A loop tyrosine, with a methionine two positions away on either side, is the landmark of this site on a DUF4352 domain-containing protein from Streptomyces. Acidic and glycine-rich loops surround it, and the binder is a helical minibinder of 78 residues.

Target sequence: MIAVGETGTFDVGETDDYGENYKVTTKMQVTAVSAKYVTPAEVDTTNKPKQGQYVKLTLTLKNVGKAPAEIMTYGMMQWEDDQTAAQDASTLEGVGDGPDLDTTYKPGQAVTGSLVLDVGRRGGKVSYVGGDDPGKGPTFVVKLPK

Starting binder: GFSMESLEQLSKGGSPEEVKEVLLDIKEDFVEGLEEAFDSVKDFDNMTEEQFKKFVKFLKKTYKSFLFKIKMVLYFVN

The predicted pose of the binder on its target:
């Protein structure tokens, strides 16, 4: 788990079509650049948060391994806190700042961009679950400020 | 909605009814993503090139998310 201002690493791998024979193919870095709670108006959307509020999470993702990595945060982010079990943190497509984090990263490539996520309350943590071994927990986790 | 906790429940005893419930959640998320993609375009007959590229990218994200979730279900029921 990383906090805002911290950098972590995570493995990216692949399975066959049945979710079996998992193998690690490369390694990514994740930096939590900022986390800011925002209103729909601040991010120019008419959608309202279903759970309480939006958080704009700015990340730098970098491929530090030897093979390409595909990252897909859309539909793959979860939120939880001490009172709320992990739930989908609905990614708002097209409302984040900067380049889209959801792309293929060749070795050495990096993207800094933001996600706007629907979260239950201030604090807790958000988890990316899209790049991991099917039988394991989240790929990376960011602690949110209150 | 779909969650990794629902998948973990499948691994502990995935009855056909429990598998069906998770698959229905995945379907619901997929339909929501398609609806959001179509709703993001105000005028399909007069889309700019940039708007069209964003729309196609949104459809691709929705599809990839759906396939990943299906693959996870297949892993836990095999």
């Amino acid at each position: 788990m990383i906090a805002v201002g911290e950098t972590g690493t995570f493995d990216v791998g692949e399975t066959d079509d049945y979710g079996e024979n998992y193998k690690v193919t490369t390694k990514m870095q994740v930096t939590a650049v900022s986390a800011k709670y925002v209103t729909p108006a601040e991010v120019d959307t008419t959608n309202k948060p279903k759970q309480g509020q939006y958080v704009k999470l700015t990340l730098t993702l970098k491929n530090v391994g030897k093979a390409p990595a595909e990252i897909m945060t859309y539909g793959m982010m979860q939120w939880e806190d001490d009172q709320t079990a992990a739930q989908d943190a609905s990614t708002l497509e097209g409302v984040g700042d900067g380049p889209d984090l959801d792309t293929t990263y060749k070795p050495g490539q990096a993207v800094t961009g933001s996600l706007v996520l629907d979260v239950g309350r201030r604090g807790g943590k958000v988890s990316y679950v899209g790049g991991d071994d099917p039988g394991k927990g989240p790929t990376f986790v960011v602690k949110l400020p209150k | 909605g779909f969650s990794m906790e629902s998948l973990e429940q499948l691994s502990k005893g995935g009855s056909p009814e429990e598998v069906k419930e998770v698959l229905l959640d995945i379907k619901e998320d997929f339909v929501e993503g398609l609806e959001e993609a179509f709703d993001s375009v105000k005028d399909f007959d007069n889309m700019t090139e940039e708007q069209f590229k964003k729309f196609v990218k949104f459809l691709k994200k929705t599809y990839k998310s759906f396939l990943f979730k299906i693959k996870m279900v297949l892993y836990f029921v095999n």

All structures and changes in binding described here come from prediction, not experiment. The binder's third helix runs across the site: Phe58 and Lys61 meet that tyrosine, target Tyr74, while Phe68, Lys71 and Tyr75 reach the loops beyond. Each variant mutates the baseline, the best binder so far, and is compared with it.

The first variant, K61Q+M72Y, is predicted to be deleterious. Binder Lys61 forms salt bridges with target Glu93, Asp100 and Asp102, and binder Met72 rests against target Pro134. No reliable pose emerges for the variant. Glutamine cannot offset the charge of that acidic cluster, a plausible cost, though the bulkier tyrosine may also contribute.

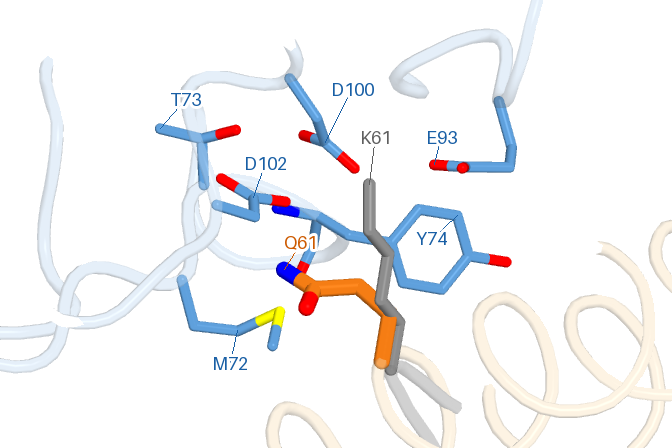
K61Q overlaid on the earlier pose near target Glu93, Asp100 and Asp102, with the old side chain gray, the new one orange and target residues blue. Here and below, any dashes link polar atoms that lie close in one sampled model; the text counts only contacts that most of the models share.

F58L+K61R is also predicted to be deleterious, and its placement is uncertain. Leucine removes the ring that binder Phe58 lays against target Tyr74 and Glu93. Arginine keeps the charge at 61 but spreads it over a broad, flat group. Either change could disturb the fit.

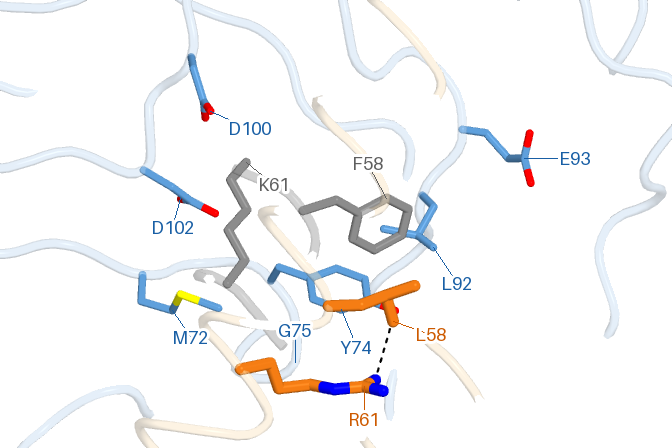
F58L and K61R beside target Tyr74, Glu93, Asp100 and Asp102.

For E36G+L74E, the prediction is deleterious. Binder Glu36 only grazes target Tyr74, while binder Leu74 leans on target Tyr18. With no dependable pose, the reasons are conjecture: glycine may loosen the second helix, and glutamate brings negative charge near target Asp17.

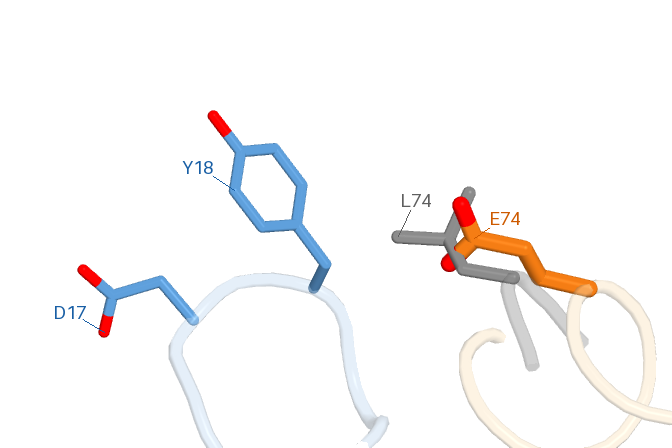
L74E near target Asp17 and Tyr18.

F2K+S65A is predicted to be beneficial and becomes the baseline. At the binder's N-terminus, Lys2 brushes target Asp88, as the phenylalanine did. In the third helix, Ala65, like the serine, lightly touches target Tyr74 and Met76. These faint contacts explain little, although lysine suits an acidic neighbor and alanine favors a helix.

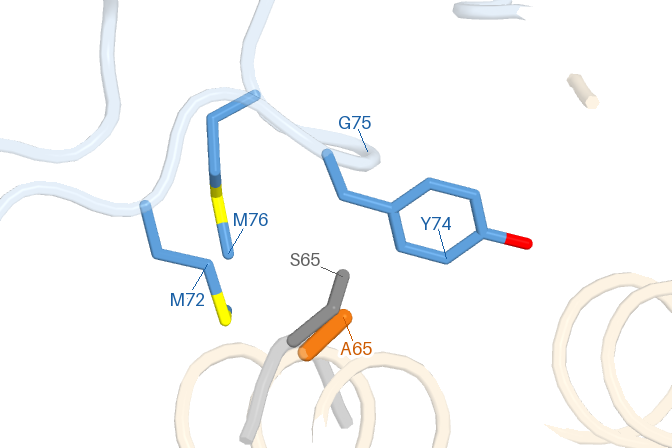
S65A facing target Met72, Tyr74, Gly75 and Met76.

E36Y+K71Y is predicted to be strongly deleterious. Binder Lys71 hydrogen-bonds to target Thr15, lies along Asp17 to Gly19 and pairs with Asp132. Tyrosine cannot make that salt bridge, which may be why the variant finds no settled pose, but the new ring at 36, near target Tyr74, could also interfere.

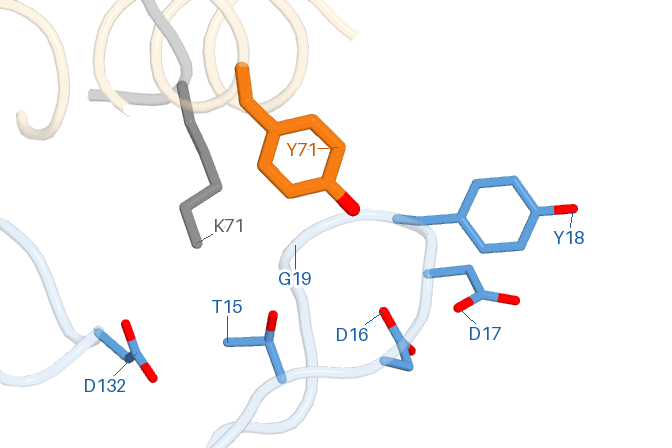
K71Y among target Thr15, Asp17, Tyr18, Gly19 and Asp132.

With M4D+Y75W, the predicted effect is again strongly deleterious. Binder Met4 covers target Val129, and binder Tyr75 fits against target Gly19, Glu20 and Pro134. The variant cannot be placed with confidence. Aspartate is a poor partner for valine, and tryptophan may be too large between these loops.

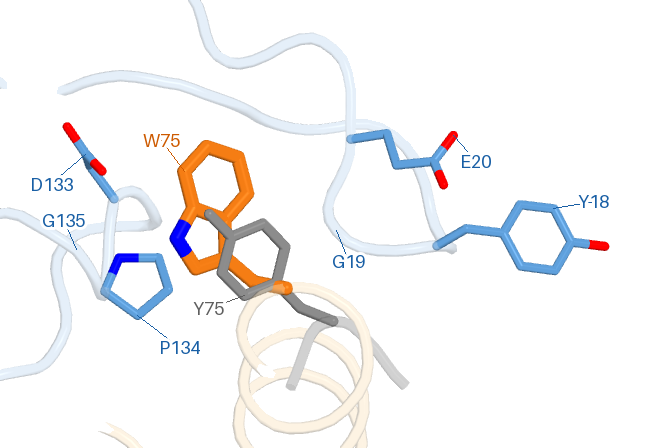
Y75W between target Gly19, Glu20 and Pro134.

T62I+Y75H is predicted to be beneficial, and both mutations are carried forward. Binder Ile62 presses on target Tyr74, which threonine hardly reached, and binder Ala65 now joins it. His75 keeps the old ring's packing while adding hydrogen bonds to target Glu20 and the Gly19 backbone. Both the nonpolar cover and the polar ring could account for the gain.

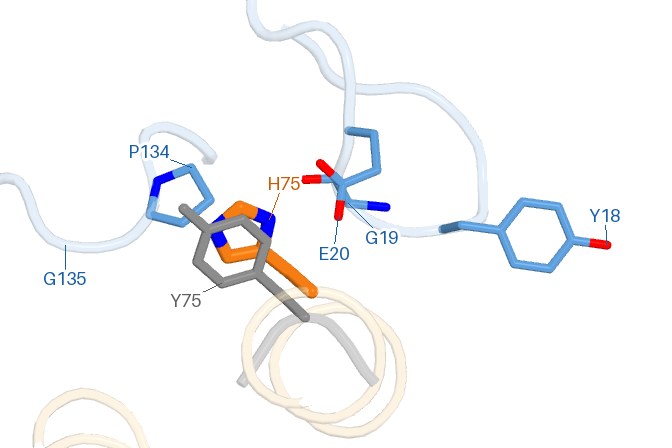
Y75H beside target Gly19, Glu20 and Pro134.

The prediction for K61R+L74F is strongly deleterious. Binder Arg61 still pairs with target Asp100 and Asp102, but gives up Glu93 and touches Val95. Binder Phe74 meets target Tyr18 more fully than leucine did. Arginine has now featured in two unfavorable variants, suggesting that charge alone is insufficient at 61, although neither isolates it.

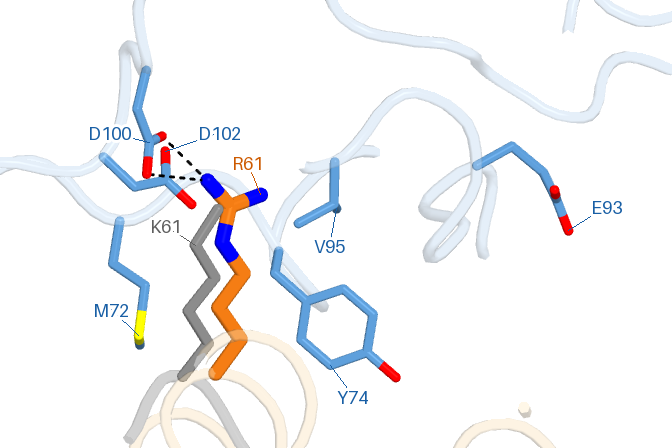
K61R with target Glu93, Val95, Asp100 and Asp102.

F68D+F76L is predicted to be deleterious. Binder Phe68 spans target Met76 and the stretch from Gly130 to Asp132; aspartate abandons that packing and puts a like charge beside Asp132. Binder Leu76 loses the hold phenylalanine had on target Pro134, and binder Lys71 slips off Tyr18. Lost packing and repulsion probably both count.

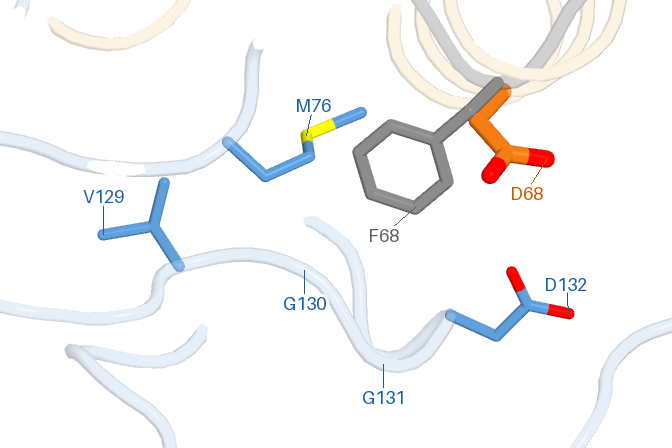
F68D near target Met76, Gly130, Gly131 and Asp132.

K61N+N78L comes out as strongly deleterious in the prediction. Short, uncharged Asn61 still touches target Tyr74 but forms none of lysine's salt bridges. The binder's terminal Leu78 picks up target Tyr18, while its Met4 leaves Val129 and its Phe58 trades Glu93 for Leu92. The unpaired acidic cluster is the likeliest cause.

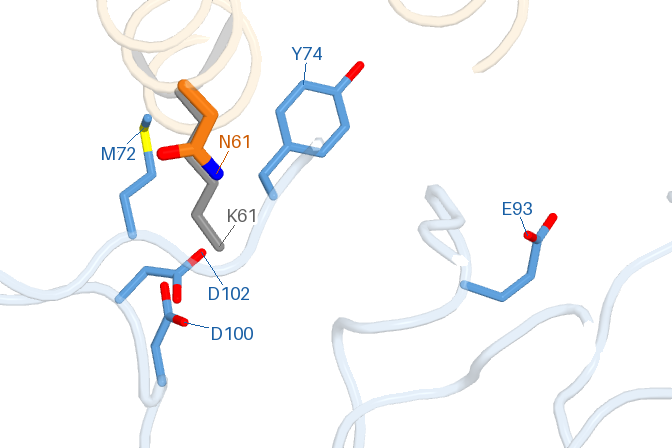
K61N facing target Tyr74, Glu93, Asp100 and Asp102.

I62V+V77I is predicted to be neutral, so the baseline stands. Binder Val62 lies against target Tyr74 as isoleucine does, and binder Glu36 gains a hydrogen bond to that tyrosine. Position 77 has no lasting target contact in either form. Either branched aliphatic residue seems adequate at 62.

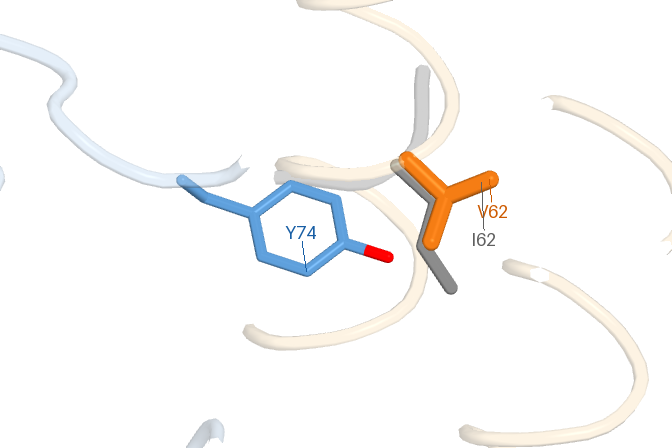
I62V against target Tyr74.

E8M+F58W is predicted to be beneficial and gives a new baseline. In the first helix, Met8 reaches target Val129 and Gly137, where glutamate made no stable contact. Binder Trp58 keeps the packing on target Tyr74 and Glu93, extends to Leu92 and hydrogen-bonds to Tyr74, which phenylalanine cannot do. The backbone of binder Gly1, Glu36 and Asp39 also gains hydrogen bonds to target Asp88, Asn47 and Thr46, respectively. The credit cannot be divided from this variant.

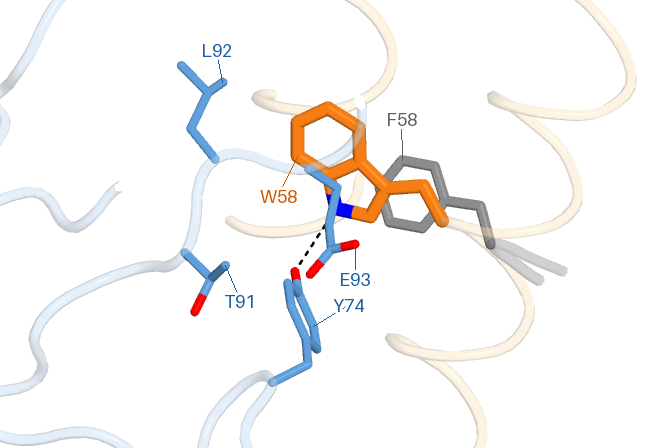
F58W beside target Tyr74, Leu92 and Glu93.

I62Y+F68Y is predicted to be strongly deleterious. Binder Tyr62 still contacts target Tyr74. Tyr68 keeps target Met76 and hydrogen-bonds to the Gly131 backbone, but no longer lies on Gly130 and Asp132. The backbone bonds to target Asp88 and Asn47 disappear, hinting that the larger side chains shift the whole binder.

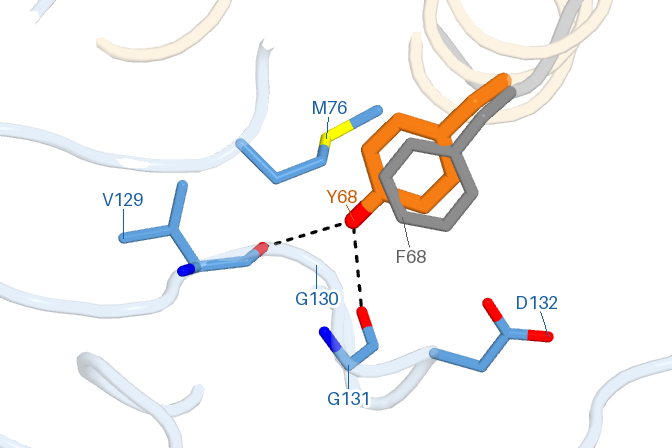
F68Y near target Met76, Gly130, Gly131 and Asp132.

For E5K+E35P, the predicted outcome is strongly deleterious. Binder Lys5, like the glutamate, only skims target Gln78 and Ala86, now brushing Asp88 too, and binder Gly1 loses its bond to Asp88. Position 35 stays clear of the target, but proline lacks the backbone NH that a helix needs and may distort the second helix.

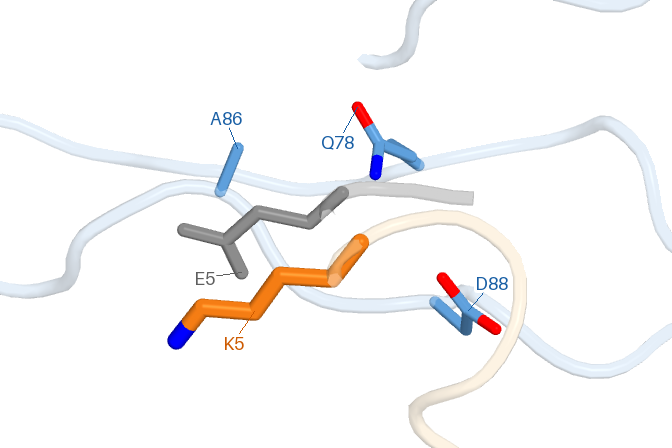
E5K near target Gln78, Ala86 and Asp88.

S40T+N78R is predicted to be deleterious. Binder Arg78 settles against target Glu20, which asparagine scarcely touched, but forms no salt bridge. Thr40 loses serine's backbone hydrogen bond to target Asn47, and the bonds from binder Gly1, Glu36 and Asp39 go too. The binder may sit differently, though which mutation would move it is unclear.

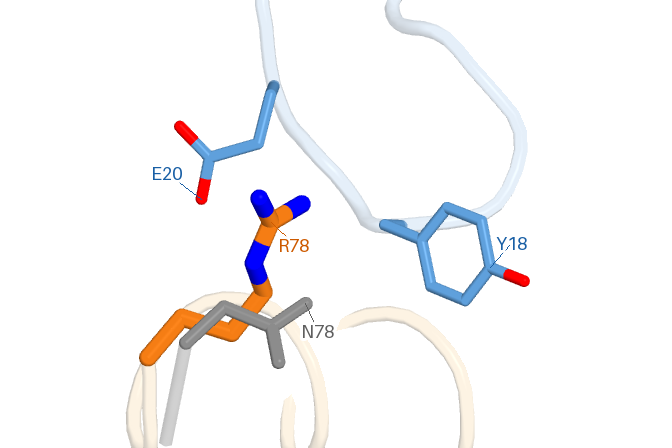
N78R beside target Tyr18 and Glu20.

M4L+F68I is neutral by prediction and is not kept. Binder Leu4 retains target Met76 and exchanges Val129 for Met77, Gln78 and Asp88. Ile68 also retains Met76, turning from Gly130 and Asp132 toward target Met72. Binder Lys69 and Lys71 gain hydrogen bonds to the target backbone. Both mutated positions appear to accept another nonpolar shape.

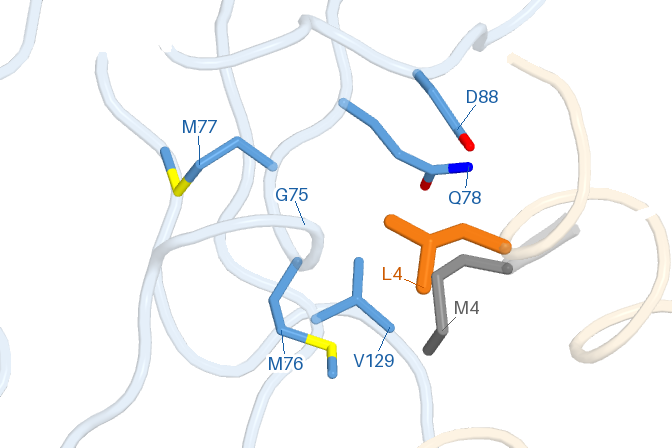
M4L among target Met76, Gln78, Asp88 and Val129.

G1D+H75Y is predicted to be deleterious. Binder Asp1 keeps the backbone bond to target Asp88 but sets a negative charge next to it. Restoring Tyr75 preserves packing and adds a backbone bond to target Tyr18, yet forfeits histidine's hydrogen bonds to Gly19 and Glu20. This fits a preference for histidine, though repulsion at the N-terminus could also explain it.

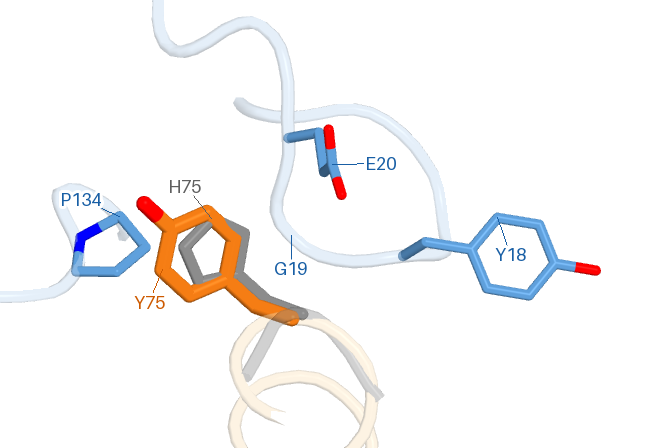
H75Y beside target Tyr18, Gly19, Glu20 and Pro134.

E5K+E32I is predicted to be neutral, leaving the baseline unchanged. Binder Lys5 again makes only glancing contacts around target Gln78 and Asp88, and Ile32 is as marginal to target Lys50 as glutamate was. Since E5K is tolerated here, proline is the likelier cause of the large predicted loss with E5K+E35P.

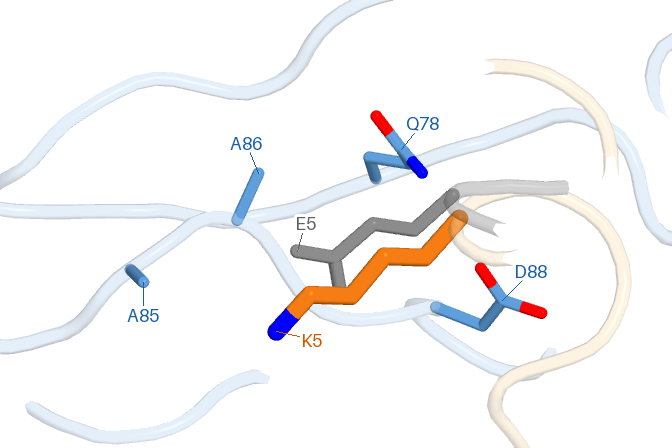
E5K near target Gln78, Ala85, Ala86 and Asp88.

M8Q+S40D is likewise predicted to be neutral and is set aside. Binder Gln8 swaps methionine's packing on target Val129 and Gly137 for a hydrogen bond to Gln78. Asp40 loses its contact with target Asn47, as does binder Glu36, which gains Leu92. Neither Met8 nor the Asn47 bonds therefore look essential, which points tentatively to Trp58 as the source of the earlier gain.

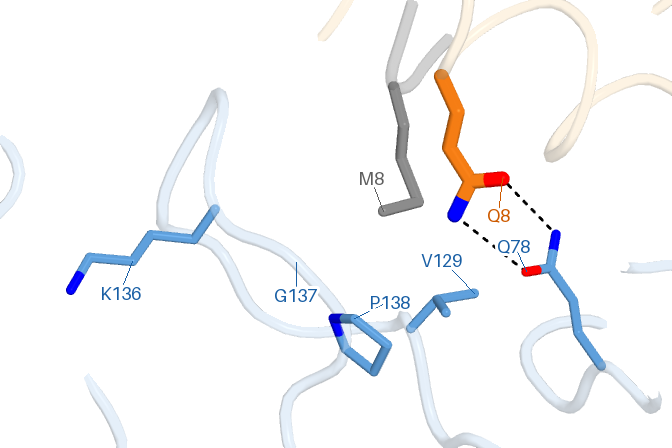
M8Q near target Gln78, Val129 and Gly137.

The best design overall carries F2K+E8M+F58W+T62I+S65A+Y75H. Its interface is modelled with confidence, and it is predicted to bind far better than the starting design.

Final binder: GKSMESLMQLSKGGSPEEVKEVLLDIKEDFVEGLEEAFDSVKDFDNMTEEQFKKFVKWLKKIYKAFLFKIKMVLHFVN

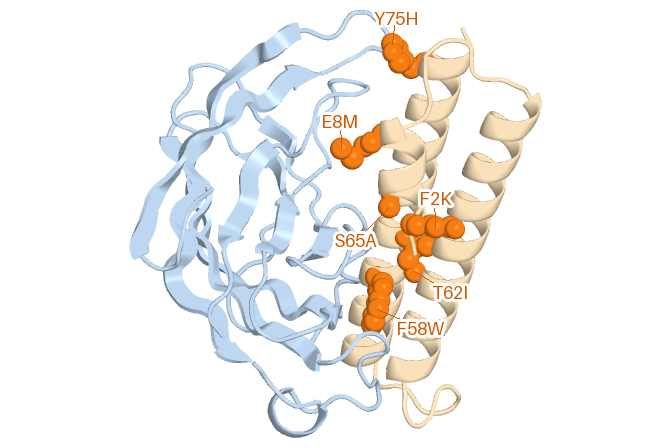
The final complex, with the target pale blue, the binder pale orange and side chains that differ from the start as orange spheres.

Because mutations came in pairs, the preferences at single positions are inferences. The predictions favor a third helix that surrounds target Tyr74 with tryptophan at binder position 58, isoleucine or valine at 62 and a small residue such as alanine at 65. They favor lysine at 61 for the target's Glu93, Asp100 and Asp102, since every variant replacing it fares worse, even with arginine. Farther along, they favor a nonpolar side chain at 68 over target Met76, lysine at 71 between target Thr15 and Asp132, histidine at 75 for target Gly19 and Glu20, and retaining binder Met72 and Phe76 against target Pro134. In the first helix, methionine or leucine suits position 4, while positions 5 and 8 appear more permissive.

The predictions argue against acidic residues at binder positions 1, 4, 68 and 74, which lie near the target's own carboxylates or nonpolar patches. They also discourage tyrosine at 62 and 68 together, tryptophan at 75, and glycine or proline within the second helix.